Nanobody mutations against a Mucilaginibacter fibronectin type III domain-containing protein

Target sequence: MLWLDSIAPNTPRNLVVTRIPTTTSVQLRWEAPLPAKDNEPVYGYVIYRFEGEEKIDIAKPENILHIQYNATPFFMDTTALPGKTYLYVVTAIDRLKNESDRTPTMAAPVQ

Starting nanobody, numbered sequentially along the chain: EVQLVESGGGVVQPGGSLRLSCVASRIIIRYLAVAWYRQTPGNQRDWLATIANGDSTLYADSVKGRFTVSRDNAKNTVYLQMNSLRPEDTALYYCRDLDFDYWGQGTLVTVSS

Here is the predicted structure of the unmutated complex.
């Protein structure tokens, strides 16, 4: 087994969160992080969801909404409920499951 | 030390308005989700409003249309504009940083004749 310097990915950029008017779904789009020093591609993303009053705590696995094992910078949250207020952050992961810092917190827009 | 300090509370007649301020020091408010809560004696804190990155806002149904949350990044301040105040709005009002879980000390609002 080779000795590797472990470098977490950089944070995903420019997260945009949009409530879809004709459904209850929430669309998340972002830009892939800038390359890390080791130039490894992003393996996937972790999407976290919180209700509007909650502390943003990504250390708790129960706050993970979805783990995406591909580099697609897009996610549709089809589990969002009408009348609920949500906050989202996204992190990137590499093959070794090192996790980036999270994006700034984005609210799902009302309507 | 990181601090959030609320101000702008006071005594006001029903139907009146107040603007509360939450000034942050040693943390940059531009990058935070900041929420307002209120508490009456013997009750849990009630969430009122949140302002998130990009100035997206969320409101509890009980204050929607009467309260507006906003942010001035140059002053490192979040505001709560409260209009059409009612006696049941009497409470201690707190701001909270949702990202790092810092709380202010609270500012008292009293709505009475």

All structures and binding outcomes here are computed predictions, and none has been measured.

Trial 1. What does S56D, in CDR2 of the starting nanobody, do to binding? Prediction: Affinity decreases. The mutation replaces a small neutral side chain with a negative one, but neither version has a reliable placement on the target, so no contact explains the loss. The starting sequence remains the working design.

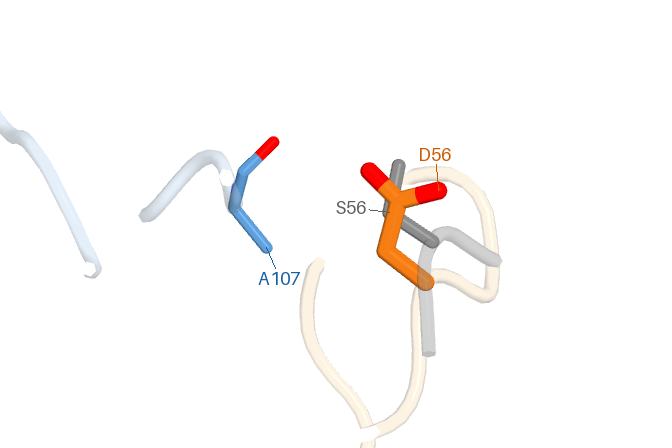
S56D near target A107, with the old side chain gray, the new one orange and target residues blue, as in every close-up. Here and below, any dashes link polar atoms that lie close in one sampled model; the description keeps to bonds found in a majority of the models.

Trial 2. How does the CDR3 combination R96S/L98F/D101N fare? Prediction: It lowers affinity. Two charged side chains become neutral and a leucine becomes aromatic, with the binding position uncertain both before and after. The loss cannot be assigned to any one mutation, and none is kept.

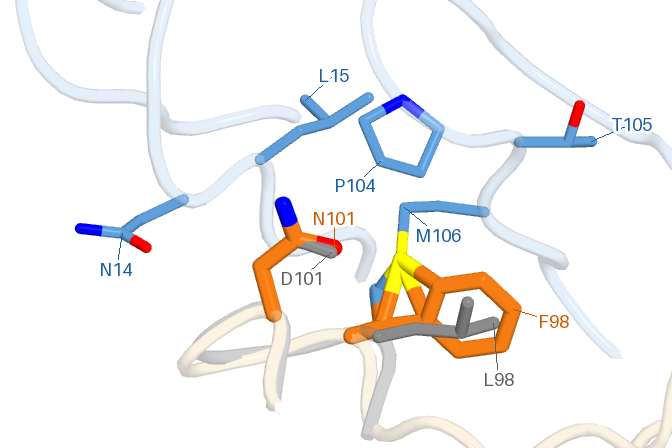
L98F and D101N with target N14, L15, P104, T105 and M106, the old binder laid onto the new pose.

Trial 3. What follows from adding a hydroxyl in CDR1 with A33S? Prediction: Affinity decreases. Serine is a little larger and more polar than alanine, but with neither design convincingly docked, the structural cause is unknown. The working design keeps A33.

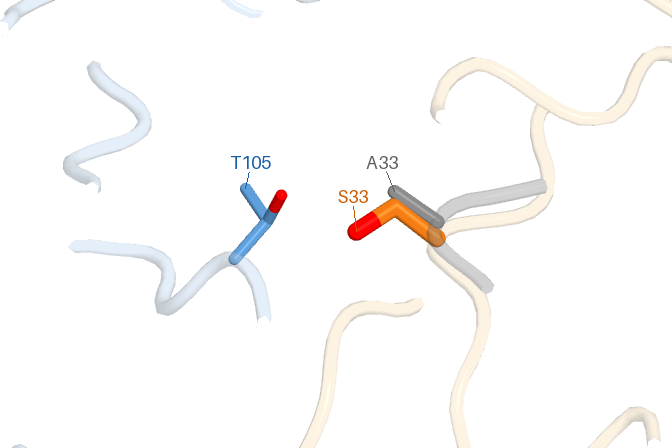
A33S beside target T105.

Trial 4. What is the effect of T57V in CDR2? Prediction: Affinity increases. Valine keeps threonine's branched shape while replacing its hydroxyl with a methyl group. The nanobody now has a credible position on the target, though V57 only grazes target P109. So faint a contact hardly explains the gain, and an indirect effect on the shape of CDR2 is possible. T57V enters the working design.

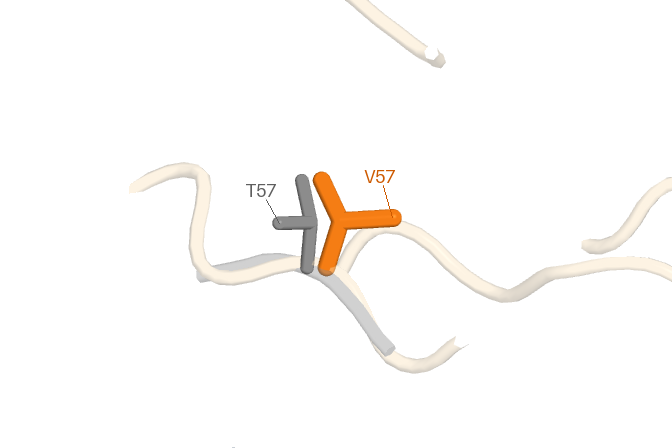
T57V, with no target residue close enough to be drawn.

Trial 5. How does Y31H/G54L/S56G, spanning CDR1 and CDR2, compare with the working design? Prediction: The combination raises affinity. Binder Y31 and G54 have no consistent contact with the target, whereas H31 rests against target P104 and L54 against target M106. Position 56 just brushes target A107 as either serine or glycine. A ring against proline and a leucine against methionine plausibly bury more nonpolar surface, but no mutation can be credited alone. All three are carried forward.

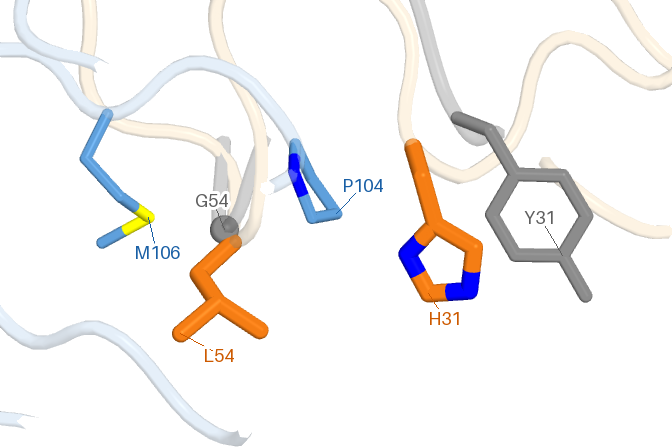
Y31H and G54L with target P104 and M106.

Trial 6. What happens when A52L lengthens a CDR2 side chain? Prediction: Affinity decreases sharply. Binder A52 nestles against target M106 and A107, and with leucine the complex loses its defined arrangement. Although leucine suits nonpolar neighbours chemically, a site that fits a methyl group probably lacks room for it. A52 stays.

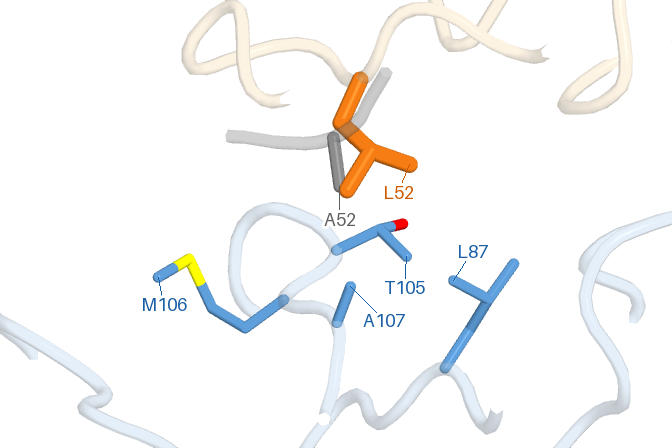
A52L among target L87, T105, M106 and A107.

Trial 7. How does an aromatic ring fare in CDR2, with L58F? Prediction: There is a large decrease in affinity. Binder L58 lies across target T85, A107, P109 and the strand residue L87, a mostly nonpolar patch. The phenylalanine variant cannot be placed with confidence. Since both side chains are hydrophobic, the ring's bulk and flat shape are the likelier problem. The working design is unchanged.

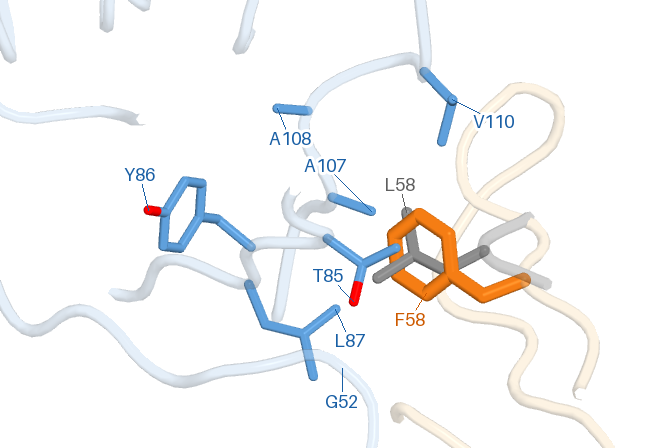
L58F with target G52, T85, Y86, L87, A107, A108 and V110.

Trial 8. What does D99V do in CDR3? Prediction: Affinity falls steeply. Binder D99 sits against target R102, forms a salt bridge with it and hydrogen-bonds to it through the binder backbone. It also hydrogen-bonds to target T105. Valine has neither charge nor a side-chain acceptor, and no dependable binding mode remains, which suggests that the carboxylate anchors this loop. D99 is retained.

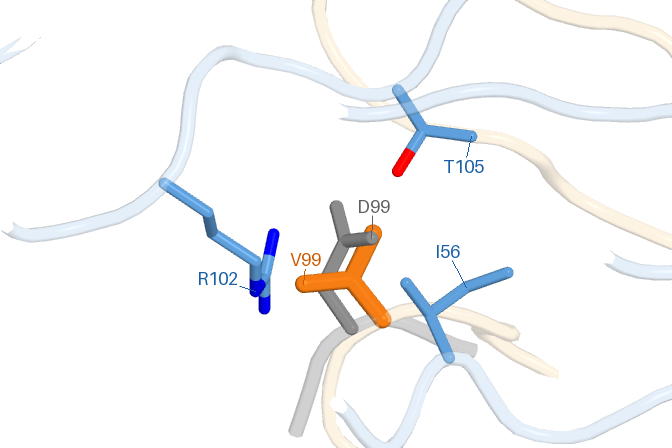
D99V with target I56, R102 and T105.

Trial 9. What comes of changing CDR2 with A52L/G56R/L58Q? Prediction: Affinity decreases greatly. In the working design, A52 meets target M106 and A107, G56 skims target A107, and L58 covers the patch around target L87. The variant brings bulk, charge and polarity to this largely nonpolar surface and has no settled position. A52L is damaging alone and may suffice to explain the result, leaving the other two effects unknown. All three are discarded.

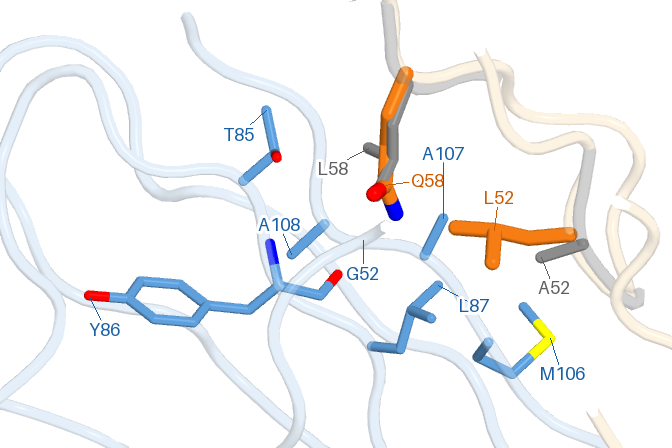
L58Q and A52L with target G52, T85, Y86, L87, M106, A107 and A108, the variant laid onto the earlier design's pose.

Trial 10. What is the result of giving CDR2 another side chain through G56M? Prediction: Affinity drops substantially. Where glycine only skims target A107, methionine presses against target P109. Elsewhere, however, binder D99 loses its backbone hydrogen bond to target R102 and its hydrogen bond to target T105, while binder D101 loses a salt bridge with target K55. The added bulk may shift the nanobody enough to loosen CDR3, so that a local gain costs more distant contacts. G56 stays.

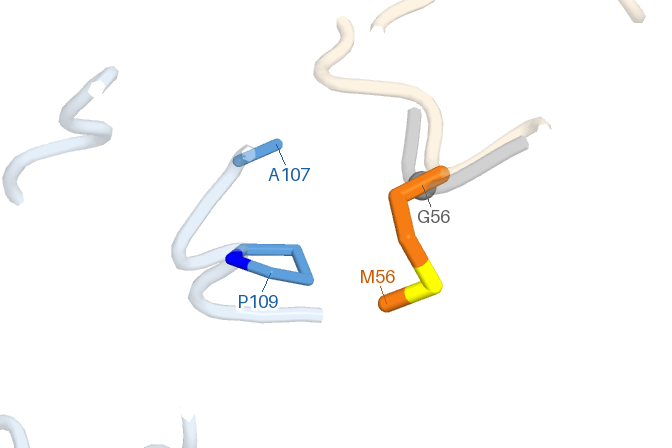
G56M with target A107 and P109.

Trial 11. How does A33Y/A52V/L58S, across CDR1 and CDR2, perform? Prediction: Affinity is much lower. The variant has no trustworthy placement. It enlarges both A33, which rests on target T105, and A52, which rests on target M106 and A107, while putting a small polar group in place of L58. Crowding and lost nonpolar contact are both plausible, but their shares cannot be separated. The working design stands.

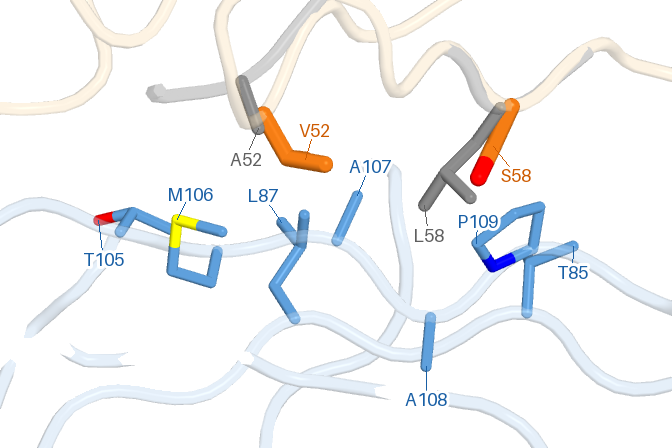
L58S and A52V with target T85, L87, T105, M106, A107, A108 and P109, the variant laid onto the earlier design's pose.

Trial 12. What does the single CDR1 mutation A33R do? Prediction: It decreases affinity markedly. The close fit of binder A33 against target T105 gives way to an uncertain binding mode. Arginine is long and charged, and probably cannot be accommodated where alanine sits. The serine and tyrosine variants are also consistent with a preference for a small nonpolar residue, though they are weaker evidence. A33 is kept.

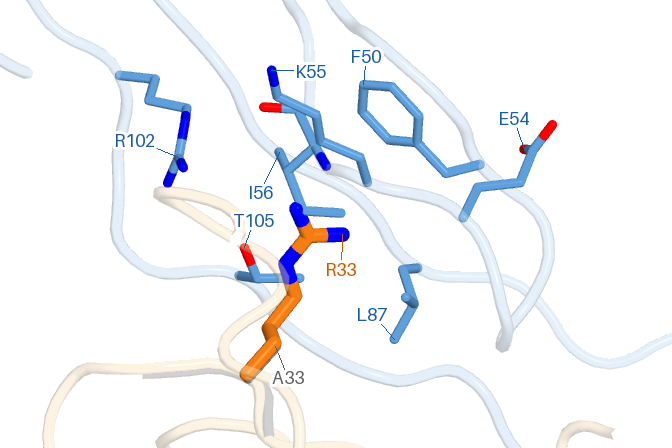
A33R with target F50, E54, K55, I56, L87, R102 and T105, the variant laid onto the earlier design's pose.

Trial 13. How does L54Y in CDR2 affect binding? Prediction: Affinity decreases. Leucine contacts target M106, and tyrosine reaches target P104 as well. Binder N53 gains a hydrogen bond to the backbone of target T105, and binder R96 gains one to the backbone of target E53. However, N53 loses its packing against M106, and binder D99 loses both its packing and its backbone hydrogen bond with target R102. These losses seem to outweigh the gains, although the contacts alone do not settle the balance. L54 remains.

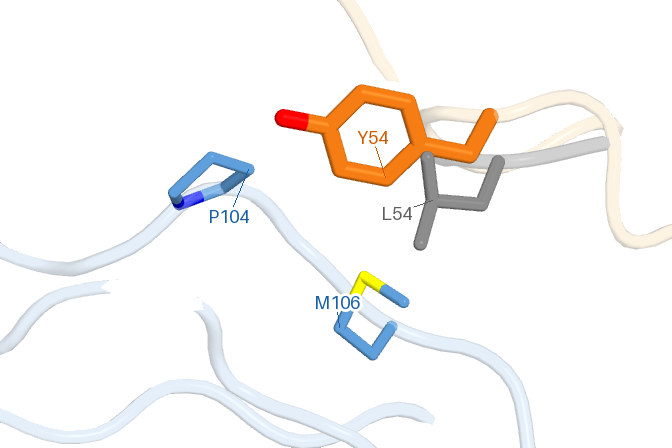
L54Y with target P104 and M106.

Trial 14. What follows from exchanging one polar CDR2 residue for another in T50Q? Prediction: Affinity decreases by a wide margin. Binder T50 hydrogen-bonds to the backbone of target G52 and leans on target L87. Glutamine instead bonds to the backbone of target T105 and A107, with the nanobody docked differently. Threonine's compact pairing of hydroxyl and methyl probably serves both original partners in a way the longer amide cannot. The working design keeps T50.

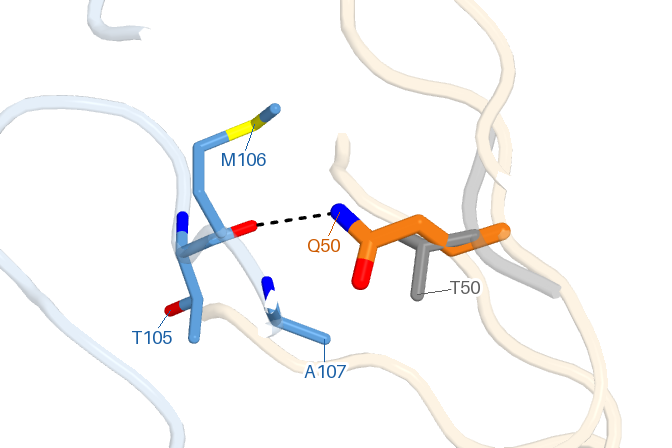
T50Q with target T105, M106 and A107, the old binder laid onto the new pose.

Trial 15. What is the outcome of N53D/L58V/L98R, in CDR2 and CDR3? Prediction: A large loss of affinity results. Binder N53 lies against target P104 and M106 and shares a backbone-to-backbone hydrogen bond with T105. Binder L98 lies against target E54 and K55 and shares a similar bond with I56. L58 covers the patch around target L87. The variant is no longer reliably docked. Charge beside proline and methionine, or arginine beside lysine, could be unfavorable, but this trial isolates none of the mutations. The set is dropped.

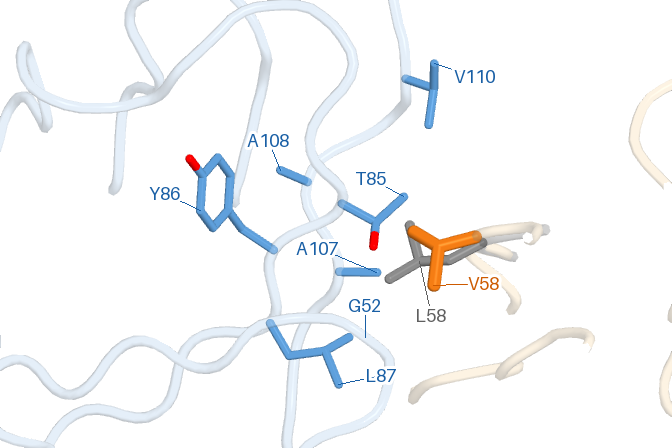
L58V with target G52, T85, Y86, L87, A107, A108 and V110.

Trial 16. What does L58V do on its own in CDR2? Prediction: Affinity increases. Leucine touches target T85, L87, A107 and P109, whereas valine keeps only T85, so the contacts do not explain the gain. A compact nonpolar side chain may let the surrounding interface seat better, which would also fit the loss with phenylalanine. The result points to N53D, L98R or their combination with other changes as the trouble in trial 15. L58V joins the working design.

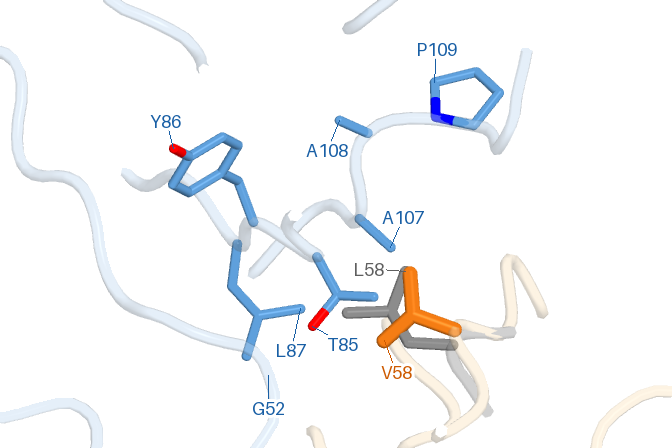
L58V with target G52, T85, Y86, L87, A107, A108 and P109.

The best design overall carries Y31H/G54L/S56G/T57V/L58V. Its predicted affinity is far higher than that of the starting nanobody, and its modelled interface is moderately confident.

Final sequence: EVQLVESGGGVVQPGGSLRLSCVASRIIIRHLAVAWYRQTPGNQRDWLATIANLDGVVYADSVKGRFTVSRDNAKNTVYLQMNSLRPEDTALYYCRDLDFDYWGQGTLVTVSS

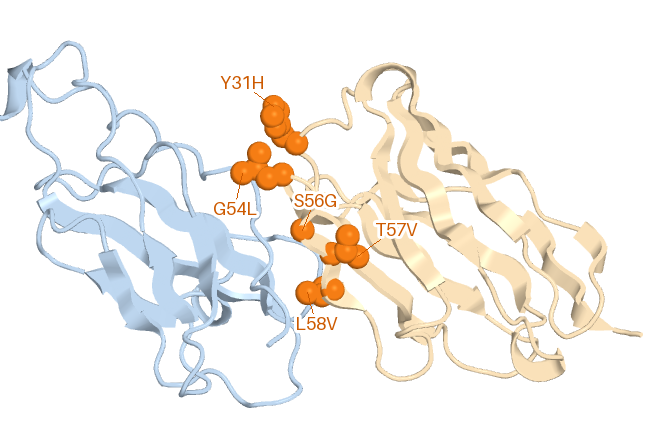
The whole final complex, with the target pale blue, the binder pale orange and the side chains that differ from the start shown as orange spheres.

What does this target want from a binder? The predictions favor a close fit along the target loop from P104 to A107. Binder A33 against T105 and A52 against M106 and A107 are best kept small and nonpolar. Binder N53 supplies packing and a backbone hydrogen bond, and leucine is preferred to tyrosine at binder position 54, beside target M106. H31 comes with a favorable combination, but its contact with target P104 is not among the final interface contacts.

On the target loop from G52 to I56, the modelled interface relies heavily on hydrogen bonds to the backbone. Binder framework residue Y37 bonds to E53, and framework residue W47 bonds to G52 while lying against G52, E53 and T85, though neither binder residue is varied here. Binder position 50 favors the short, polar threonine, which links target G52 and L87. In CDR3, L98 rests on target E54 and K55 and pairs with the I56 backbone, and D101 rests on K55. The predictions strongly favor keeping the carboxylate of D99, which engages target R102 and T105.

Further along CDR2, they favor glycine over methionine at position 56 and compact valines at 57 and 58. They argue against added bulk at binder positions 33, 52, 56 and 58, a longer side chain at 50, and a nonpolar replacement for D99. They also caution against gaining a local contact at the expense of the CDR3 contacts with target R102, T105 and K55.